The starting design was a nanobody (VHH) of 113 residues, modelled against a bacterial DUF5615 domain-containing protein.

Target sequence: MKFLLDMGVGQSTAAFLRDRGHDAVHLRERGLQRLPDEEIIEEAQKEGRIILTHDLDFGRLIALSRKRLPSVITLRLDNMQATNVNHYVIEVLAQFSSALEAGALVSVNERAIRVRHLPIE

Starting nanobody: QVQLQESGGGLVQPGGSLRLSCAASGTDVGKYLFGWYRQAPGKERELVASIFGEDFRQYAESVEGRFTISRDNVKNTLYLQMNSLKPEDTAMYYCRDIYNDSWGQGTQVTVSS

Predicted structure:
């Protein structure tokens, strides 16, 4: 699967996903750390990438735009260290990879995963 | 090397119960994301339940309320308590260290009258 990780997620999580056979890139690796959220969404959609973020704004923007893609995984974890984050990301992919490919907003915290299918009406 | 040994499968009547165990070595059930998967004949392997940290437990919709994942960190063992078993629960059940991507050999669960 293809991912775009924003500045709220560690670069080592991108490396972890690559080690598992995914095509993951971080905004900092692309020199895109200063792009507005709307342009980051366009870049992810253009490349068929799932956005992986700590920021609620990506999901809200996509919901308001009524777009079917890109999918967004929003991490709402108290502990954002990569070793902790990586466990939740793997679980999301283990359960919801088909939904993420079809278009979904996924949020995850230490207790639960919530999935909303895109587009949001 | 991670090694996972499942046990506790068998033949059971509908409505019955089984408890699956997975003895782990070379890893830590209290530290890494673990789960149970199942594969029925002719179907894809599916996640049944997973456990991580103090509060994170996930279940497939088809087993929620009937199955409980748990662990014993002292024994380094993962469990799946399976209650109210149905014929559609018939499958090979696999323990997985999801973080380290290691699988057990599987234990067969057969639910039939």
């Amino acid at each position: 699967m293809k991912f775009l990780l924003d500045m709220g997620v560690g670069q080592s999580t991108a490396a972890f996903l690559r080690d598992r056979g995914h095509d993951a890139v971080h905004l900092r690796e692309r020199g895109l750390q200063r792009l507005p959220d709307e342009e980051i969404i366009e870049e992810a959609q253009k490349e068929g990438r799932i956005i992986l973020t700590h920021d609620l704004d990506f999901g809200r923007l996509i919901a308001l735009s009524r777009k079917r893609l890109p999918s967004v995984i929003t991490l709402r974890l108290d502990n954002m260290q990569a070793t902790n984050v990586n466990h939740y990301v793997i679980e999301v992919l283990a359960q919801f990879s088909s939904a993420l490919e079809a278009g979904a907003l996924v949020s995850v915290n230490e207790r639960a995963i919530r999935v909303r299918h895109l587009p949001i009406e | 090397q991670v090694q996972l040994q499942e046990s506790g499968g068998g033949l059971v009547q509908p409505g019955g119960s089984l408890r699956l165990s997975c003895a782990a070595s070379g890893t830590d059930v209290g530290k890494y994301l673990f789960g149970w998967y199942r594969q029925a004949p002719g179907k894809e392997r599916e996640l049944v339940a997973s456990i991580f940290g103090e509060d994170f437990r996930q279940y497939a919709e088809s087993v929620e309320g009937r199955f409980t994942i748990s662990r014993d960190n002292v024994k380094n063992t993962l469990y799946l308590q399976m209650n109210s078993l149905k014929p559609e629960d018939t499958a090979m059940y696999y323990c997985r260290d999801i973080y380290n991507d290691s699988w057990g050999q599987g234990t067969q669960v057969t639910v039939s009258s």

All structures and outcomes here were computed, and none was confirmed by experiment. Residues are numbered sequentially along each chain, not by an antibody scheme.

The nanobody sat mainly on a target helix. Its CDR1 residue Leu33 lay against target His87, Ile90 and Glu91, and framework Leu47 met target Gln95. In CDR2, Ser50 hydrogen-bonded to target Glu91, Phe52 covered His87 and Tyr88, and Phe56 reached from the helix to the target loop at Glu110 and Arg111. From CDR3, Tyr99 engaged target Phe16, Arg20, Asn86 and His87. Each trial mutated the template, meaning the best nanobody up to that point.

## Trial 1

Tyr32→Asn + Ile98→Val + Tyr99→Met was disfavored by the calculation. In the template, Tyr99 had rested against target Phe16, Asn86 and His87, while Tyr32 and Ile98 only grazed the surface. The variant could not be placed reliably. Losing the ring at 99 is a plausible cause, but the mutations were not separated.

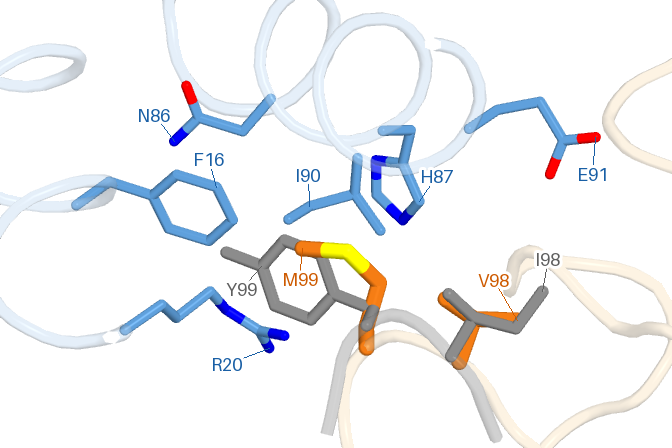
Tyr99→Met and Ile98→Val, with old side chains in gray, new ones in orange, and target residues including Phe16, His87 and Ile90 in blue. Each close-up shows one of several predicted models, with close polar atoms joined by dashes; the text follows the consensus of the predictions, so the two can differ.

## Trial 2

Phe52→His + Asp55→Glu + Tyr99→Arg came out far behind in the prediction. Phe52 and Tyr99 had both leaned on target His87, and Asp55 had formed a salt bridge with target Arg111. No dependable pose remained. Glutamate preserves the charge at 55, so suspicion falls more on the polar replacements at 52 and 99.

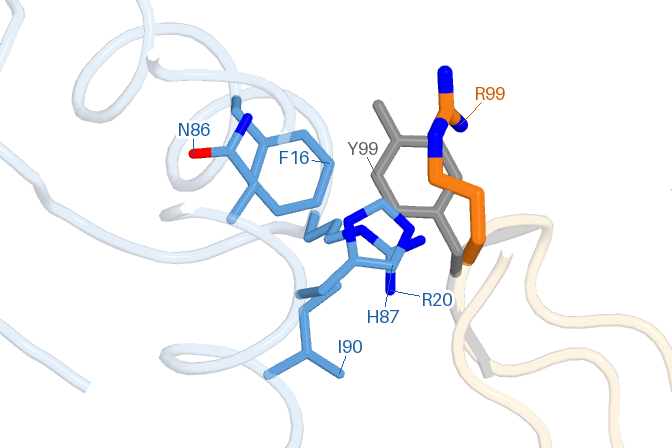
Tyr99→Arg, overlaid on the template's pose near target Phe16, Arg20 and His87.

## Trial 3

For Phe56→Tyr + Asn100→Asp + Asp101→Trp, the predicted effect was strongly negative. Phe56 had nestled among target Tyr88, Glu91, Glu110, Arg111 and Ile113, whereas Asn100 merely brushed target Arg20 and Asp101 had no consistent partner. The variant's placement was uncertain, so its contacts could not show which mutation mattered.

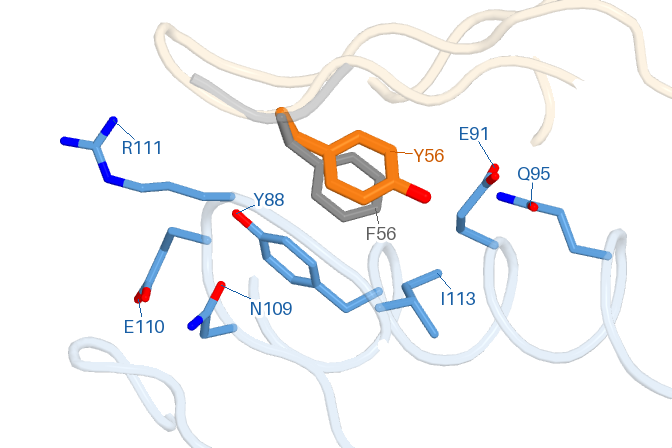
Phe56→Tyr, superimposed on the template's pose beside target Tyr88, Glu91 and Ile113.

## Trial 4

Asp55→Gly came out about level in the prediction and was not adopted. Aspartate had packed against target Arg111 and paired with its charge, while glycine only skimmed Glu110 and Arg111. The salt bridge apparently added little, as is common where water competes for exposed charges.

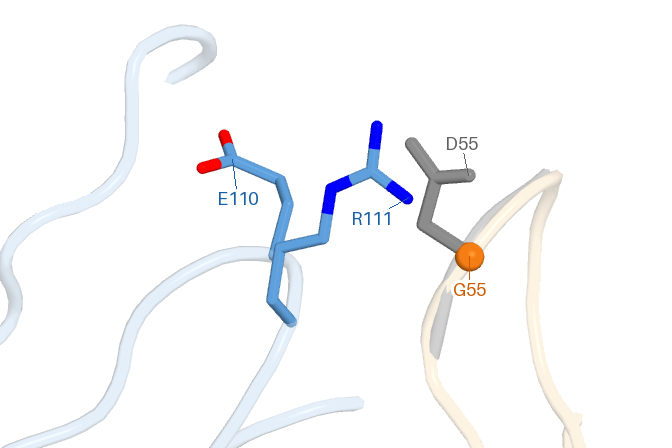
Asp55→Gly beside target Glu110 and Arg111.

## Trial 5

Phe52→Tyr was strongly disfavored by the calculation. The phenyl ring had lain against target His87 and Tyr88, and adding a hydroxyl left the nanobody without a reliable pose. The site may lack either room or a hydrogen-bond partner for that group.

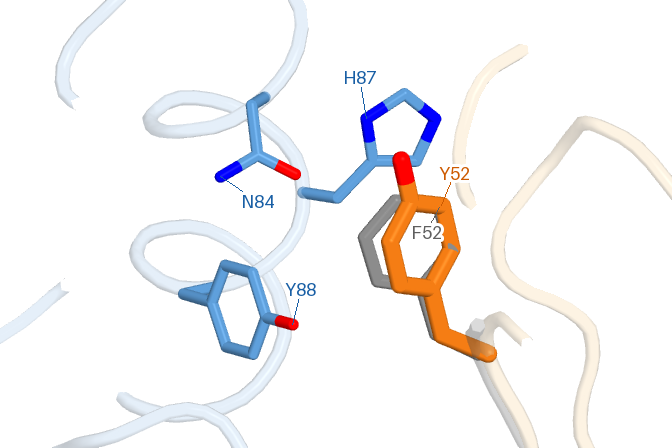
Phe52→Tyr, overlaid on the template's pose with target Asn84, His87 and Tyr88.

## Trial 6

Ser50→Asn fell far behind in the prediction. Serine had hydrogen-bonded to target Glu91, and the variant found no well-defined placement. Asparagine can also donate hydrogen bonds, but its larger amide probably did not fit the spacing that suited a hydroxyl.

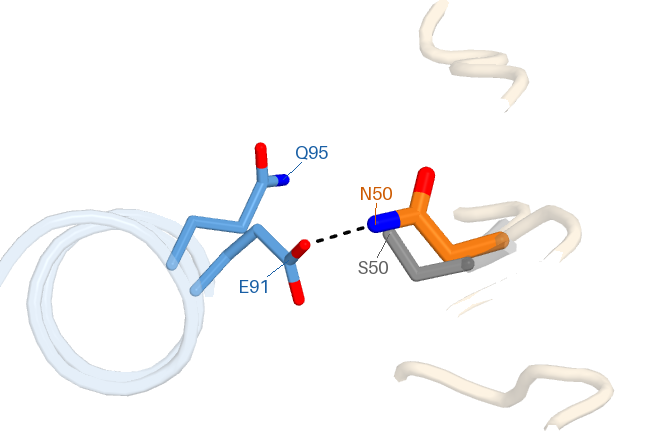
Ser50→Asn near target Glu91 and Gln95.

## Trial 7

Phe56→Trp had a large negative predicted effect. Phenylalanine had fitted between the target's helix and loop, its backbone hydrogen-bonded to that of target Glu110. Tryptophan gave no trustworthy pose, suggesting that the bulkier indole could not preserve this arrangement.

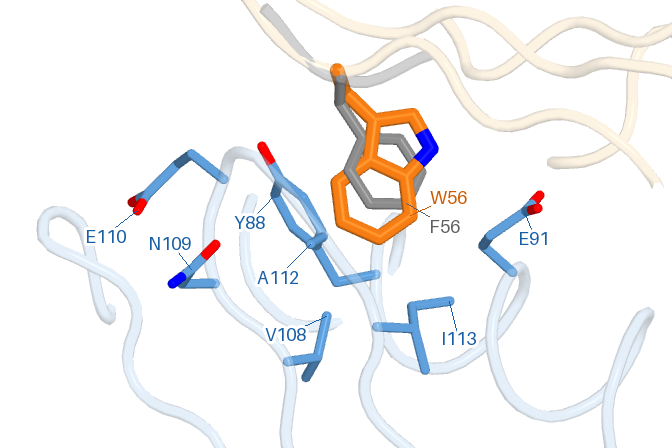
Phe56→Trp among target Tyr88, Glu91, Glu110 and Ile113.

## Trial 8

Asp101→Glu was favored by the calculation and was carried forward in the template. Aspartate had made no lasting contact, but glutamate lay against target Arg20 and formed a salt bridge with it. The extra methylene likely brought the same charge within reach. The gain came even though binder Leu47 lost its contact with target Gln95.

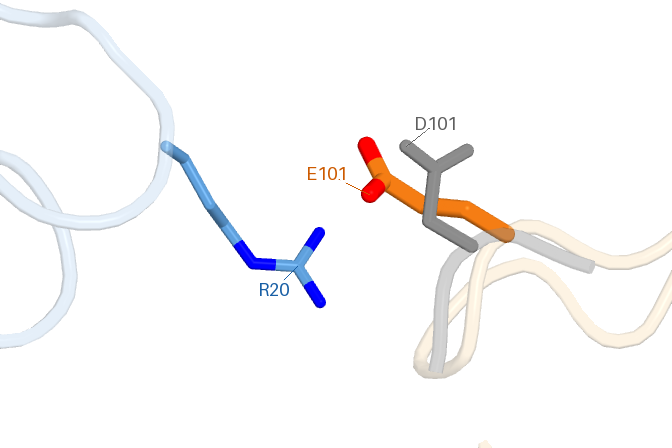
Asp101→Glu beside target Arg20.

## Trial 9

Tyr32→Arg came out far behind the new template in the prediction. Tyrosine had only brushed target His87, yet the variant could not be positioned with confidence. So light a contact does not explain the loss. The ring may instead support the nanobody's own loops.

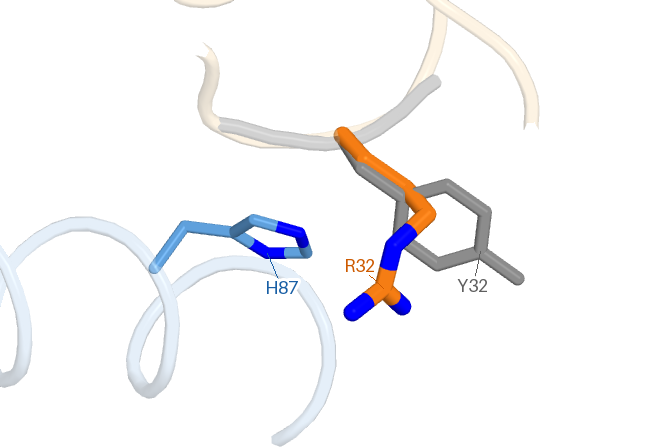
Tyr32→Arg, placed on the template's pose near target His87.

## Trial 10

The calculation strongly disfavored Gln58→Asn. In the template, glutamine had packed against target Glu91 and Ile113 and hydrogen-bonded to Gln95. The shorter asparagine gave up that packing and hydrogen-bonded to both Glu91 and Gln95, while binder Phe56 gained contact with target Ala112. This modest exchange does not readily account for so large a drop.

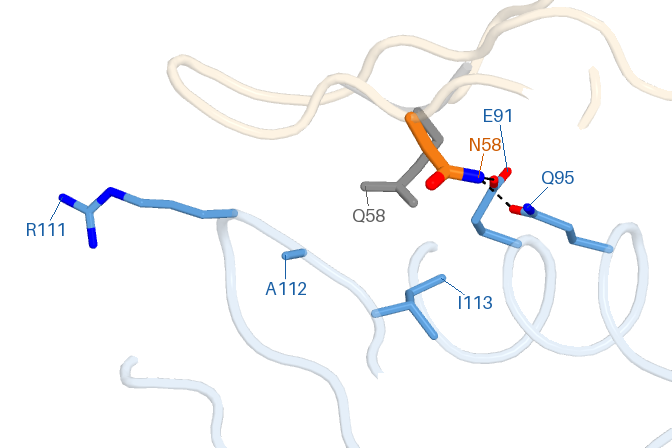
Gln58→Asn with target Glu91, Gln95 and Ile113.

## Trial 11

The predicted effect of Leu33→Met + Ser50→Ala + Asn100→Asp was strongly negative. Leu33 had covered target His87, Ile90 and Glu91, Ser50 had bonded to Glu91, and Asn100 had no regular partner. No credible pose emerged. Alanine lacks serine's hydroxyl and methionine lacks leucine's branched shape, but neither can be singled out.

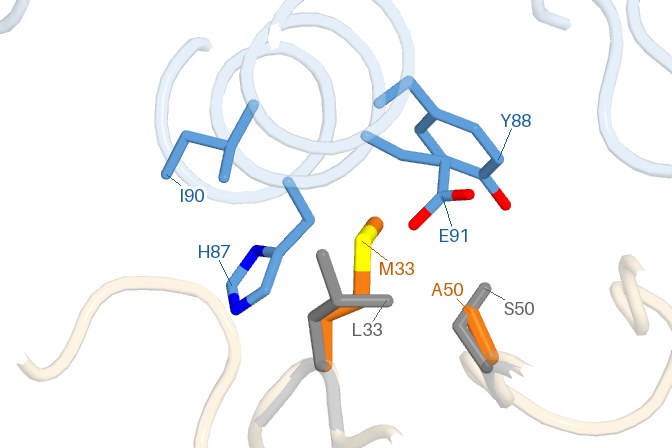
Leu33→Met and Ser50→Ala, overlaid on the template's pose by target His87, Ile90 and Glu91.

## Trial 12

Phe56→Tyr, this time alone, came out behind in the prediction. Tyrosine kept the ring's contacts and the backbone bond to target Glu110, touched Arg111 and Ala112, and added a hydrogen bond to Glu91. However, binder Leu33 lost target Ile90, binder Gln58 lost target Glu91, and the Asp55 salt bridge disappeared. Accommodating the hydroxyl seems to have unsettled the surrounding interface.

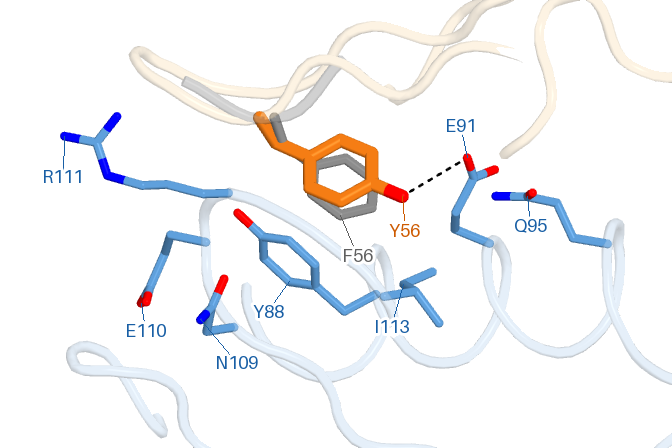
Phe56→Tyr among target Tyr88, Glu91, Glu110 and Arg111.

## Trial 13

Phe52→Thr was heavily disfavored by the calculation. Without the ring against target His87 and Tyr88, the nanobody had no settled placement. Threonine is probably too small to cover that surface. Together with the tyrosine result, this suggests a need for both the size and the nonpolar edge of phenylalanine.

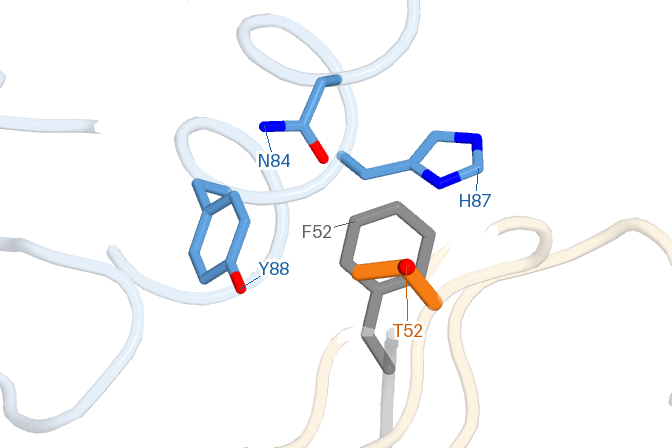
Phe52→Thr beside target Asn84, His87 and Tyr88.

## Trial 14

Tyr32→Leu + Phe56→Tyr + Gln58→His had a negative predicted effect. Leu32 grazed target His87 as tyrosine had. Tyr56 gained hydrogen bonds to target Glu91 and Gln95 but lost the backbone bond to Glu110, and His58 rested on target Gln95 in place of Glu91 and Ile113. The new polar contacts may not have repaid those losses, though each mutation's share is unknown.

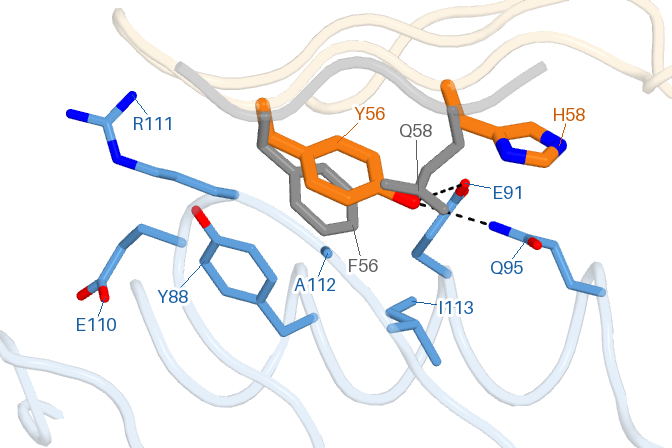
Phe56→Tyr and Gln58→His near target Glu91, Gln95, Glu110 and Ile113.

## Trial 15

Lys31→Arg + Tyr32→Arg + Ile98→Leu ended far behind in the prediction. Lys31 and Tyr32 had lightly touched target His87, and Ile98 had skimmed target Arg20, Ile90 and Glu91. The variant lacked a reliable pose. Tyr32→Arg alone had done the same, so the result says little about the other mutations.

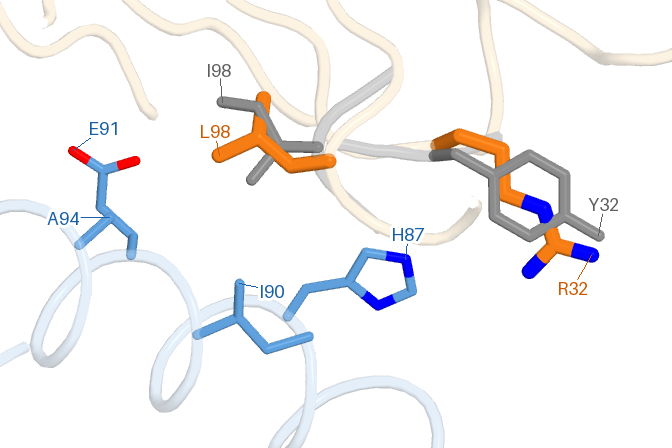
Ile98→Leu and Tyr32→Arg, superimposed on the template's pose near target His87, Ile90 and Glu91.

## Trial 16

With Phe56→Gly, the predicted effect was large and negative. The ring that had met target Tyr88, Glu91, Glu110 and Ile113 was gone, and no convincing pose was found. Glycine can still make backbone hydrogen bonds, but the ring's packing was probably needed to hold this segment in place.

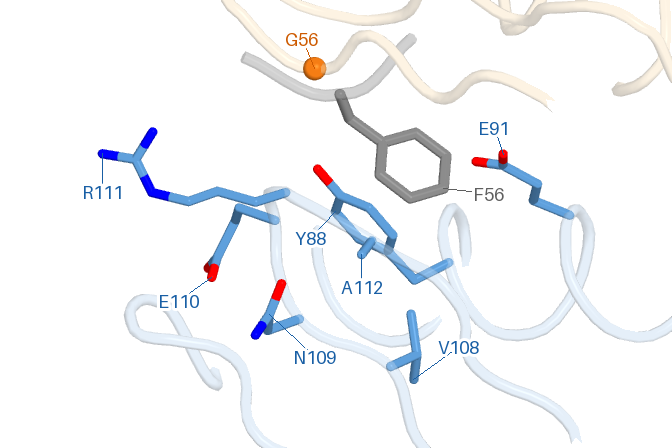
Phe56→Gly with target Tyr88, Glu91, Glu110 and Arg111.

## Trial 17

Glu54→Pro + Gln58→Asn + Ile98→Leu came out ahead in the prediction and became the template. Where isoleucine had made only glancing contact, Leu98 packed against target Ile90 and formed a backbone hydrogen bond to target Arg20. Pro54, like the glutamate before it, had no steady partner, though it may have stiffened CDR2. Asn58 again traded packing for hydrogen bonding with target Glu91 and Gln95. Binder Phe56 gained target Ala112, and Asp55 lost its salt bridge.

Since Gln58→Asn alone had been strongly disfavored, the benefit presumably came from Pro54, Leu98 or the combination.

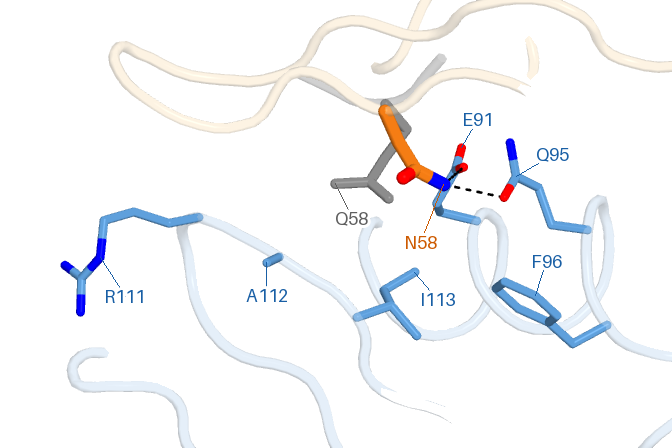
Gln58→Asn among target Glu91, Gln95, Ala112 and Ile113.

## The resulting design

The best design carried Glu54→Pro + Gln58→Asn + Ile98→Leu + Asp101→Glu. It came out far ahead of the start in the prediction, with a confidently modelled interface.

Final nanobody: QVQLQESGGGLVQPGGSLRLSCAASGTDVGKYLFGWYRQAPGKERELVASIFGPDFRNYAESVEGRFTISRDNVKNTLYLQMNSLKPEDTAMYYCRDLYNESWGQGTQVTVSS

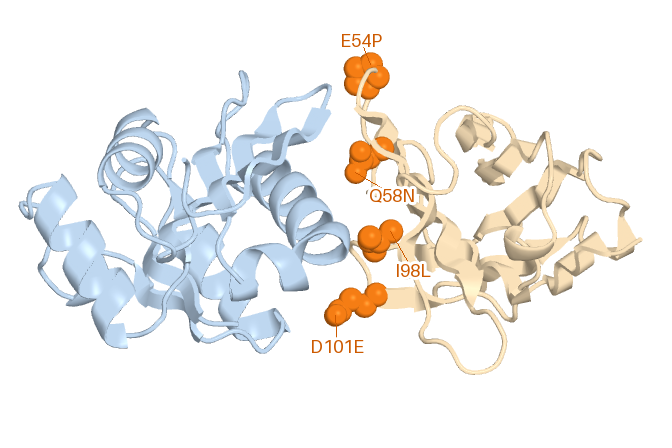
The whole final complex, with the target in pale blue, the nanobody in pale orange and side chains that differ from the start as orange spheres.

## What the target wants

The predictions favor closely fitted nonpolar side chains along the target helix from His87 to Glu91. On the binder these are Leu33, Phe52 and Phe56, the last also bonding through its backbone to target Glu110. Beside them, a small hydrogen-bond donor, Ser50, suits target Glu91.

In CDR3, the predictions favor an acid at 101 long enough to reach target Arg20. The best design also sets Leu98 against target Ile90 and the Tyr99 ring against target Phe16, His87 and Ile90, although neither position was tested alone. The binder's Asp55 salt bridge appears dispensable, and Asn58 is supported only in company with Pro54 and Leu98.

The calculations argue against arginine at binder position 32, asparagine at 50, enlarging the ring at 56, and removing or hydroxylating the ring at either 52 or 56.